Mutating a nanobody against an archaeal protein domain

The target is a putative peptidoglycan binding domain-containing protein from a Thorarchaeota archaeon: MAELERIFKIYDTTLLSREDPSRLLCIEGALALQIQEALVKTGFLDFVQEGFPESASRALQEWINTNNFENKARDDGMIWQSVLDFLLNQ

The starting nanobody, numbered sequentially along its chain, is: EVQLVESGGGLVQTGDSLRLSCAASGSISSDSMEAWFRQAPGKQRELVARVDGEGDLMYADFAKVRFTISRDTAKQTVYLQMSSLRPEDTAVYYCAVYEYVHSYWGQGTQVTVSS

Computed backbone of the complex, before any changes:
Amino acid sequence: MAELERIFKIYDTTLLSREDPSRLLCIEGALALQIQEALVKTGFLDFVQEGFPESASRALQEWINTNNFENKARDDGMIWQSVLDFLLNQ
Amino acid sequence: EVQLVESGGGLVQTGDSLRLSCAASGSISSDSMEAWFRQAPGKQRELVARVDGEGDLMYADFAKVRFTISRDTAKQTVYLQMSSLRPEDTAVYYCAVYEYVHSYWGQGTQVTVSS
Repeated sequence: MAELERIFKIYDTTLLSREDPSRLLCIEGALALQIQEALVKTGFLDFVQEGFPESASRALQEWINTNNFENKARDDGMIWQSVLDFLLNQ
Repeated sequence: EVQLVESGGGLVQTGDSLRLSCAASGSISSDSMEAWFRQAPGKQRELVARVDGEGDLMYADFAKVRFTISRDTAKQTVYLQMSSLRPEDTAVYYCAVYEYVHSYWGQGTQVTVSS
């Protein structure tokens, strides 16, 4: 039951959408601050810093893994709009 | 093209108040996000407070009770009112403006809080 619910969440929220590449966003400027603010709010990050330091990148990755967005995880400084929307609506 | 100048820093005693100002030269979009950061020696530059284009505020935990960010749009000036200052607030305070993908930074103003 829990595994099916997790699978449906992935399908319902992110994977089935098959996001258009135009929905990739670069994590910089104000967006980088907003992502960090959200991560602090969730407890994954201790404080907001200038830019998007390694600590912020690690916190984002841990949040992604905890919230079952593994298939949308990236290591190139970009974030999918669908992941961002879910993070910012926490 | 946008230049930011911070002022209002100085040497004060524990418990004192200070008001920092950041004046912008040049046009700033009404959608810009304006922020104060601080950096103590040997530490990372951390957010103190920011106000976005809609006027929404965010404060770091250490600042929530003691500091207030405000903005005078007509003067293109952002303020940081700091109260109940402590030695751990000793840092260089930087003003930043985020406009689209660009960020503009001031040179910083030193705040030193003695015990």

All structures and effects described here come from computation, with interfaces judged by a score, and none has been measured experimentally.

The first candidate mutates the nanobody's valine 101 to proline, in the CDR3 loop, and is far inferior to the starting design by the score. Val101 rests against the target's Glu28, but with proline no reliable binding pose emerges. Proline restricts the backbone, and the loop in its present sequence may be unable to accommodate that.

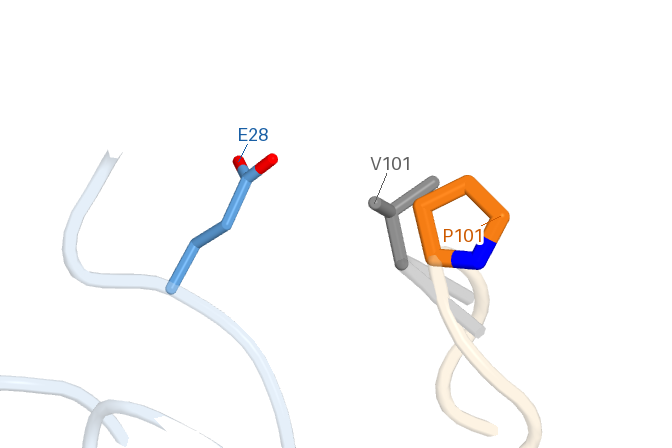
Valine 101 to proline, overlaid on the earlier pose near Glu28, with the old side chain in gray, the new one in orange and target residues in blue. Dashes in these pictures mark polar contacts in a single prediction; the text follows the consensus of the predictions, so the two can differ.

Changing tyrosine 98 to arginine, also in CDR3, gives a candidate that is far inferior by the score. The tyrosine ring lies across the target's Gly29, Ala30 and Leu33, where a loop runs into a helix, while the arginine variant has no dependable pose. This small nonpolar patch probably suits a flat ring better than a flexible, charged chain.

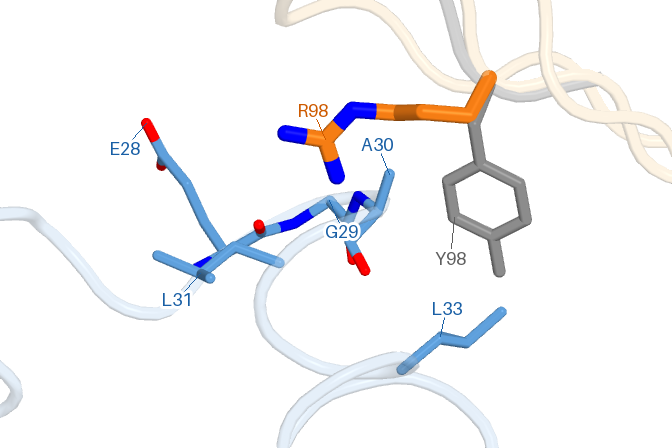
Tyrosine 98 to arginine, overlaid on the earlier pose near the target's Gly29, Ala30 and Leu33.

The next candidate pairs methionine 33 to valine in CDR1 with arginine 50 to serine in CDR2. By the score, it is far inferior. The nanobody's Met33 touches the target's Ala30 and Gln34, and its Arg50 forms a salt bridge with Glu37 on the same helix. Both replacements are shorter, serine has no charge, and the complex becomes uncertain. Either mutation could be responsible.

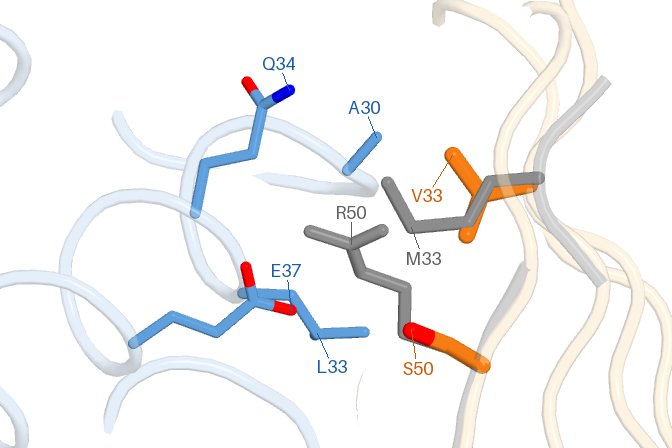
Methionine 33 to valine and arginine 50 to serine, overlaid on the earlier pose near the target's Ala30, Leu33, Gln34 and Glu37.

With tyrosine 100 to glycine in CDR3, the candidate is superior by the score and becomes the running best. Tyr100 makes no consistent contact with the target, whereas Gly100 forms a backbone-to-backbone hydrogen bond with the target's Ala30. Glycine can adopt backbone angles that other residues find costly, which may let the loop turn into position for this bond. Removing a side chain can thus add an interaction.

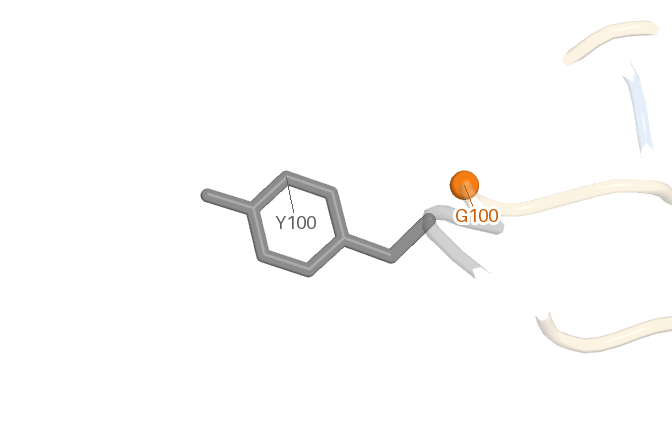
Tyrosine 100 to glycine, with no target residue near enough to be drawn.

Methionine 58 to histidine in CDR2, together with glycine 100 to leucine, yields a candidate inferior to the running best by the score. His58 lies against the target's Glu37 just as methionine does, but Leu100 gives up the hydrogen bond to Ala30 and finds no lasting contact instead. The nanobody's Tyr98 also loses touch with Ala30, and its Arg45 loses a backbone hydrogen bond to the target's Glu50. This pattern points toward position 100, although histidine is not tested alone.

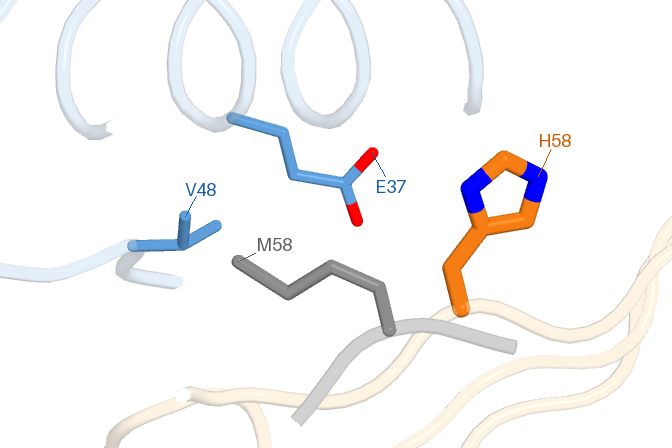
Methionine 58 to histidine, near the target's Glu37 and Val48.

A candidate combining methionine 33 to valine with arginine 50 to tyrosine comes out far inferior by the score. In the running best, Met33 only grazes the target's Ala30, Leu33 and Gln34, while Arg50 keeps its salt bridge to Glu37. The variant cannot be placed with confidence. Tyrosine offers bulk but no positive charge, so losing the bridge is a plausible cause, though valine again clouds the reading.

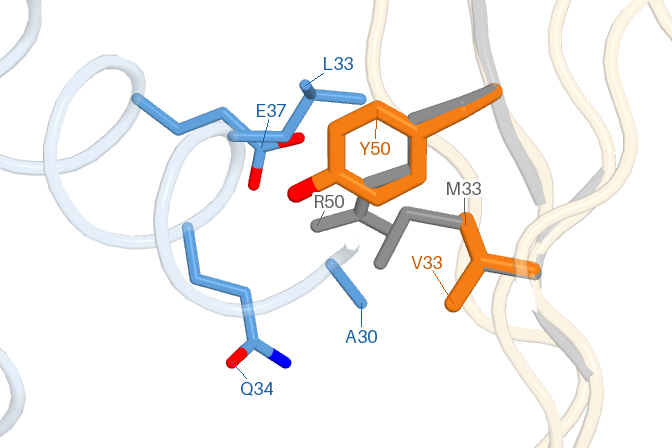
Arginine 50 to tyrosine and methionine 33 to valine, overlaid on the earlier pose near the target's Ala30, Leu33, Gln34 and Glu37.

Next come tyrosine 98 to phenylalanine and glycine 100 to serine, and the candidate is inferior by the score. Phe98 covers the same target residues as tyrosine: Gly29, Ala30 and Leu33. Ser100 merely brushes Glu28, Gly29 and Ala30, and the backbone hydrogen bond to Ala30 passes to the nanobody's Glu99. Its Met33 also gains contact with the target's Leu33. The shifted bond suggests that serine rearranges the loop, but the contacts do not clearly explain the decline.

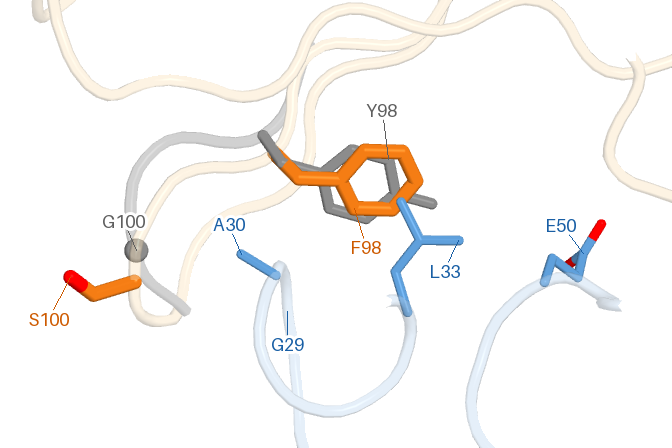
Tyrosine 98 to phenylalanine and glycine 100 to serine, near the target's Gly29, Ala30, Leu33 and Glu50.

When tyrosine 98 to histidine accompanies glycine 100 to serine, the result is far inferior by the score. No trustworthy pose remains to show either the ring contacts or the hydrogen bond to the target's Ala30. Since the same serine allows a pose alongside Phe98, histidine is the likely source of the extra damage. Its smaller, more polar ring may cover the nonpolar patch poorly.

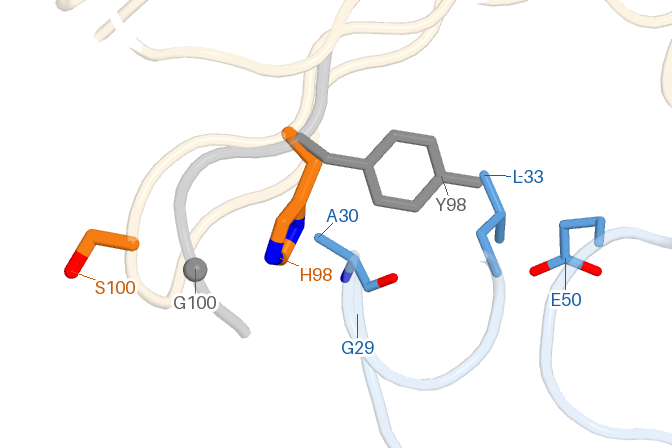
Tyrosine 98 to histidine and glycine 100 to serine, overlaid on the earlier pose near the target's Gly29, Ala30 and Leu33.

Tyrosine 98 to serine with glycine 100 to glutamate makes a candidate that the score rates far inferior. Here too the model finds no convincing arrangement. Serine removes the ring that covers the target's Gly29, Ala30 and Leu33, while glutamate replaces the hydrogen-bonding glycine and puts a negative charge on a loop near the target's Glu28. The two effects cannot be separated.

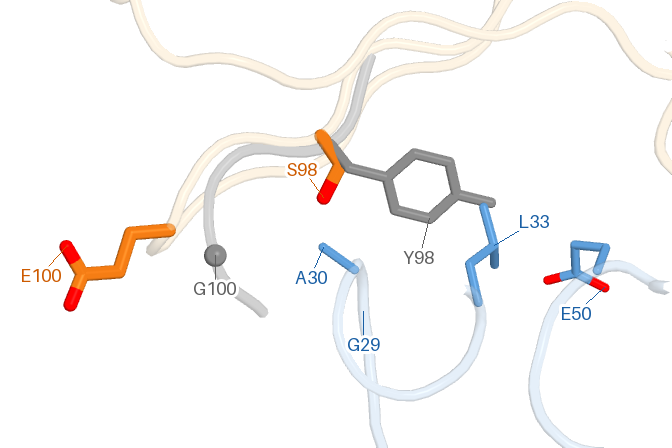
Tyrosine 98 to serine and glycine 100 to glutamate, overlaid on the earlier pose near the target's Gly29, Ala30 and Leu33.

The following candidate carries tyrosine 98 to phenylalanine and valine 101 to proline. It is superior by the score, and both mutations join Gly100 in the running best. Phe98 keeps the contacts with the target's Gly29, Ala30 and Leu33, and Pro101 keeps the one with Glu28. The target's Leu33 gains the nanobody's Met33 as a partner and loses its Phe37. These modest changes do not explain the gain, and neither mutation can take sole credit. Proline fares very differently in the starting design, so its effect seems to depend on its neighbors, now Phe98 and Gly100.

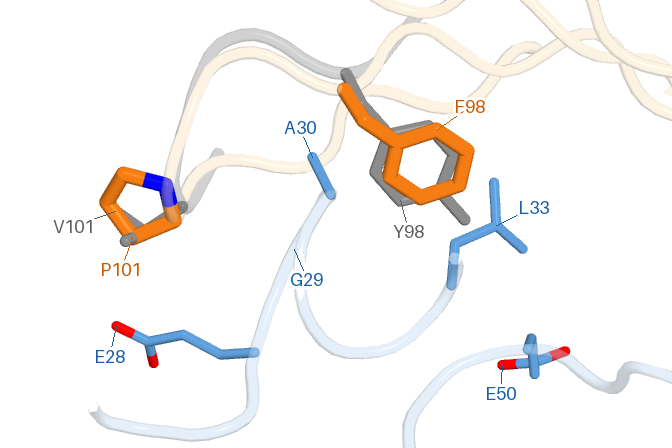
Tyrosine 98 to phenylalanine and valine 101 to proline, near the target's Glu28, Gly29, Ala30 and Leu33.

On its own, arginine 50 to asparagine leaves the candidate far inferior by the score. Arg50 both leans on the target's Glu37 and forms a salt bridge with it. With the short, neutral asparagine, the nanobody adopts a different pose, in which Asn50 meets the target's Pro21. This single mutation suggests that arginine helps hold the nanobody at its site.

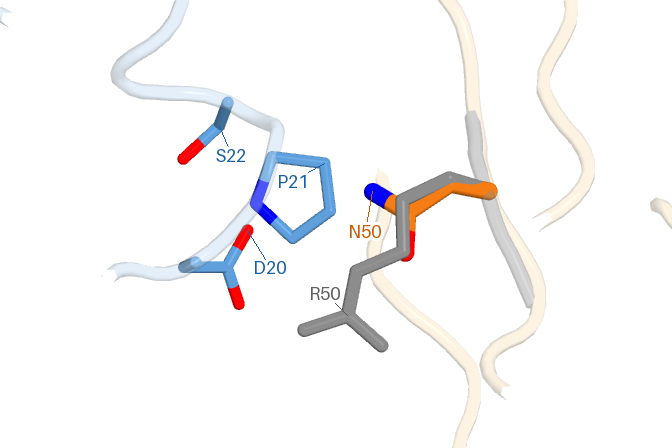
Arginine 50 to asparagine, with the earlier nanobody overlaid on the new pose near the target's Asp20, Pro21 and Ser22.

Mutating methionine 33 to isoleucine produces a candidate superior by the score, and Ile33 is carried into the running best. Both side chains sit against the target's Leu33 and Gln34, so no new contact accounts for the gain. Isoleucine is branched and less flexible than methionine, and it may fit this helix surface with less loss of freedom.

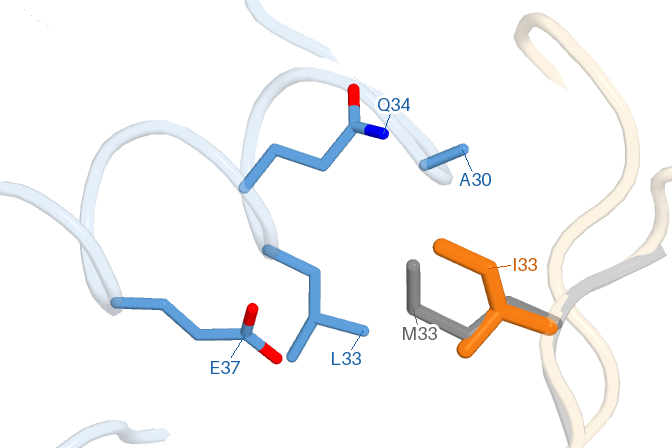
Methionine 33 to isoleucine, near the target's Ala30, Leu33, Gln34 and Glu37.

The next candidate returns phenylalanine 98 to tyrosine and is far inferior by the score. Phe98 covers the target's Gly29, Ala30 and Leu33, but adding one hydroxyl leaves the pose unresolved. Tyrosine occupies this patch in earlier designs, so it is not unsuitable in itself. Perhaps the nanobody, now carrying Pro101 and Ile33, has less room for the hydroxyl, though the contacts cannot confirm this.

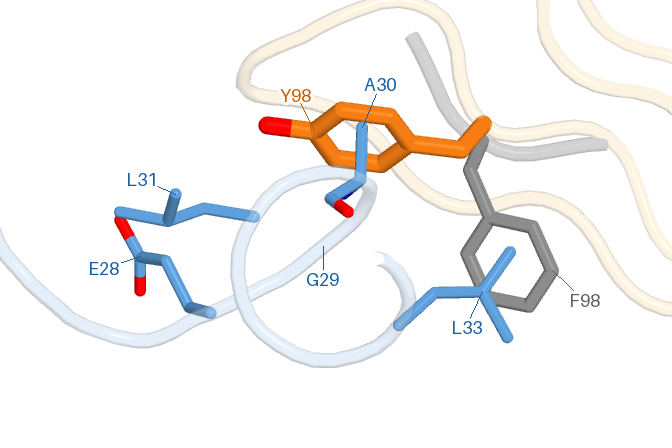
Phenylalanine 98 to tyrosine, overlaid on the earlier pose near the target's Gly29, Ala30 and Leu33.

Arginine 50 to lysine and glycine 100 to proline together give a candidate far inferior by the score. The running best's salt bridge to the target's Glu37 and hydrogen bond to Ala30 give way to an uncertain complex. Lysine keeps the charge but has a shorter reach, while proline stiffens the backbone and lacks an amide hydrogen to donate. The pairing leaves open whether lysine alone could serve.

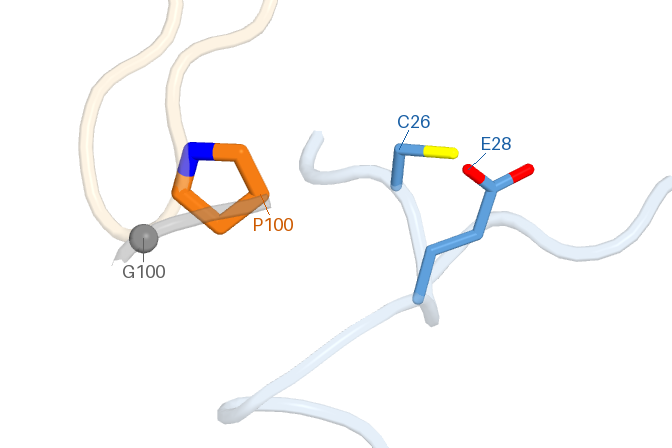
Glycine 100 to proline, near the target's Cys26 and Glu28.

By the score, a candidate with only glycine 100 to arginine is far inferior. Gly100 makes its backbone hydrogen bond to the target's Ala30, whereas the arginine variant settles into no credible pose. As with leucine and serine, a side chain here may disturb the loop shape that glycine permits. Size alone does not explain the severity, since the starting design holds its pose with tyrosine.

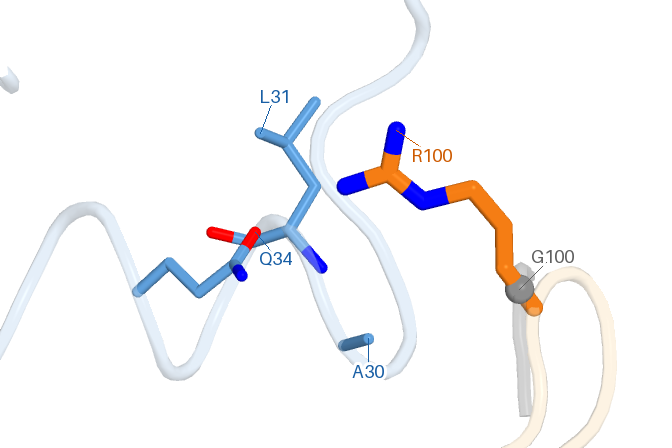
Glycine 100 to arginine, overlaid on the earlier pose near the target's Ala30, Leu31 and Gln34.

With isoleucine 33 to proline, the candidate is about level by the score, and the running best keeps Ile33. Pro33 still touches the target's Leu33 but no longer reaches Gln34, and the nanobody's Glu46 loses contact with the target's Phe47. A compact nonpolar residue against Leu33 appears to be enough in this setting.

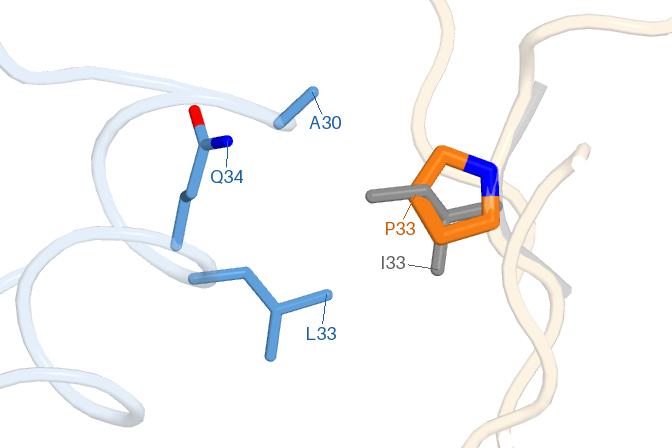
Isoleucine 33 to proline, near the target's Ala30, Leu33 and Gln34.

Methionine 58 to leucine leaves the candidate essentially tied by the score, so Met58 stays. Leucine rests against the target's Glu37 as methionine does. Histidine also keeps that contact, which suggests that it does not require one particular side chain.

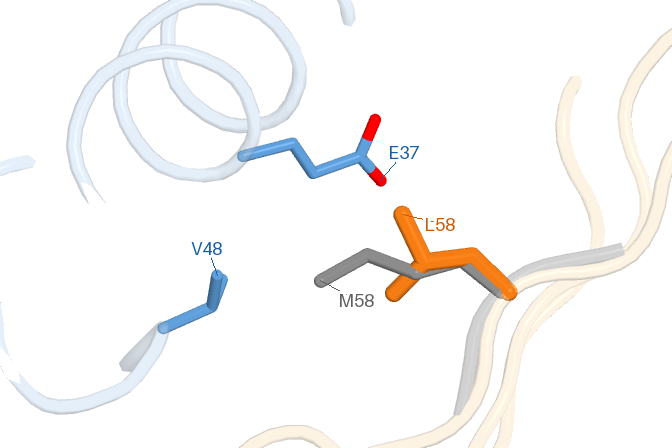
Methionine 58 to leucine, near the target's Glu37 and Val48.

The best design overall carries methionine 33 to isoleucine, tyrosine 98 to phenylalanine, tyrosine 100 to glycine and valine 101 to proline. It is far superior to the starting design by the score, and its interface is predicted with confidence. Its sequence is: EVQLVESGGGLVQTGDSLRLSCAASGSISSDSIEAWFRQAPGKQRELVARVDGEGDLMYADFAKVRFTISRDTAKQTVYLQMSSLRPEDTAVYYCAVFEGPHSYWGQGTQVTVSS

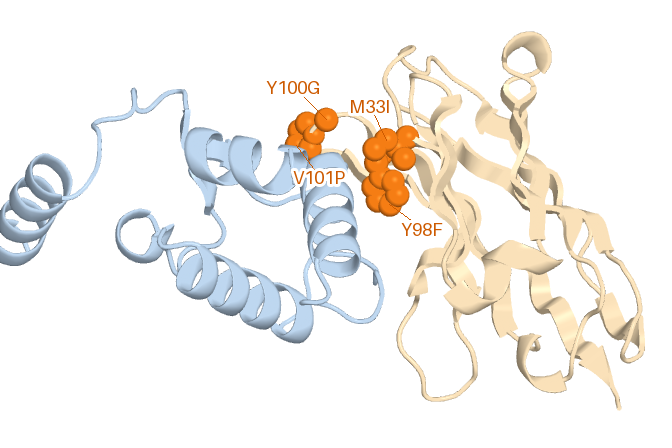
The whole final complex, with the target in pale blue, the nanobody in pale orange and the side chains that differ from the start as orange spheres.

Against this target, the predictions favor a nanobody that meets the helix from Ala30 to Glu37 with nonpolar side chains and a well-placed positive charge. Arg50 supplies the charge for the target's Glu37, and Phe98 supplies a ring for its Gly29, Ala30 and Leu33. Glycine is preferred at nanobody position 100, where the backbone bonds to Ala30, and Pro101 fits against the target's Glu28 when Phe98 and Gly100 accompany it. Nanobody position 33 favors a compact nonpolar residue such as isoleucine or proline, and position 58 accepts methionine or leucine.

The framework, never mutated here, holds the target's loop from Phe47 to Glu50 in the final model. The nanobody's Arg45 and Leu47 form backbone hydrogen bonds with the target's Glu50 and Val48, respectively, and Arg45 adds a salt bridge to Glu50. Its Phe37, Gln44, Glu46 and Trp105 pack along the same loop.

The predictions argue against replacing the nanobody's Arg50, adding a side chain at position 100, or putting a small polar or charged residue at position 98. They also disfavor Tyr98 once Ile33 and Pro101 are present, and Pro101 in the otherwise unchanged starting loop, so each CDR3 residue is best judged together with its neighbors.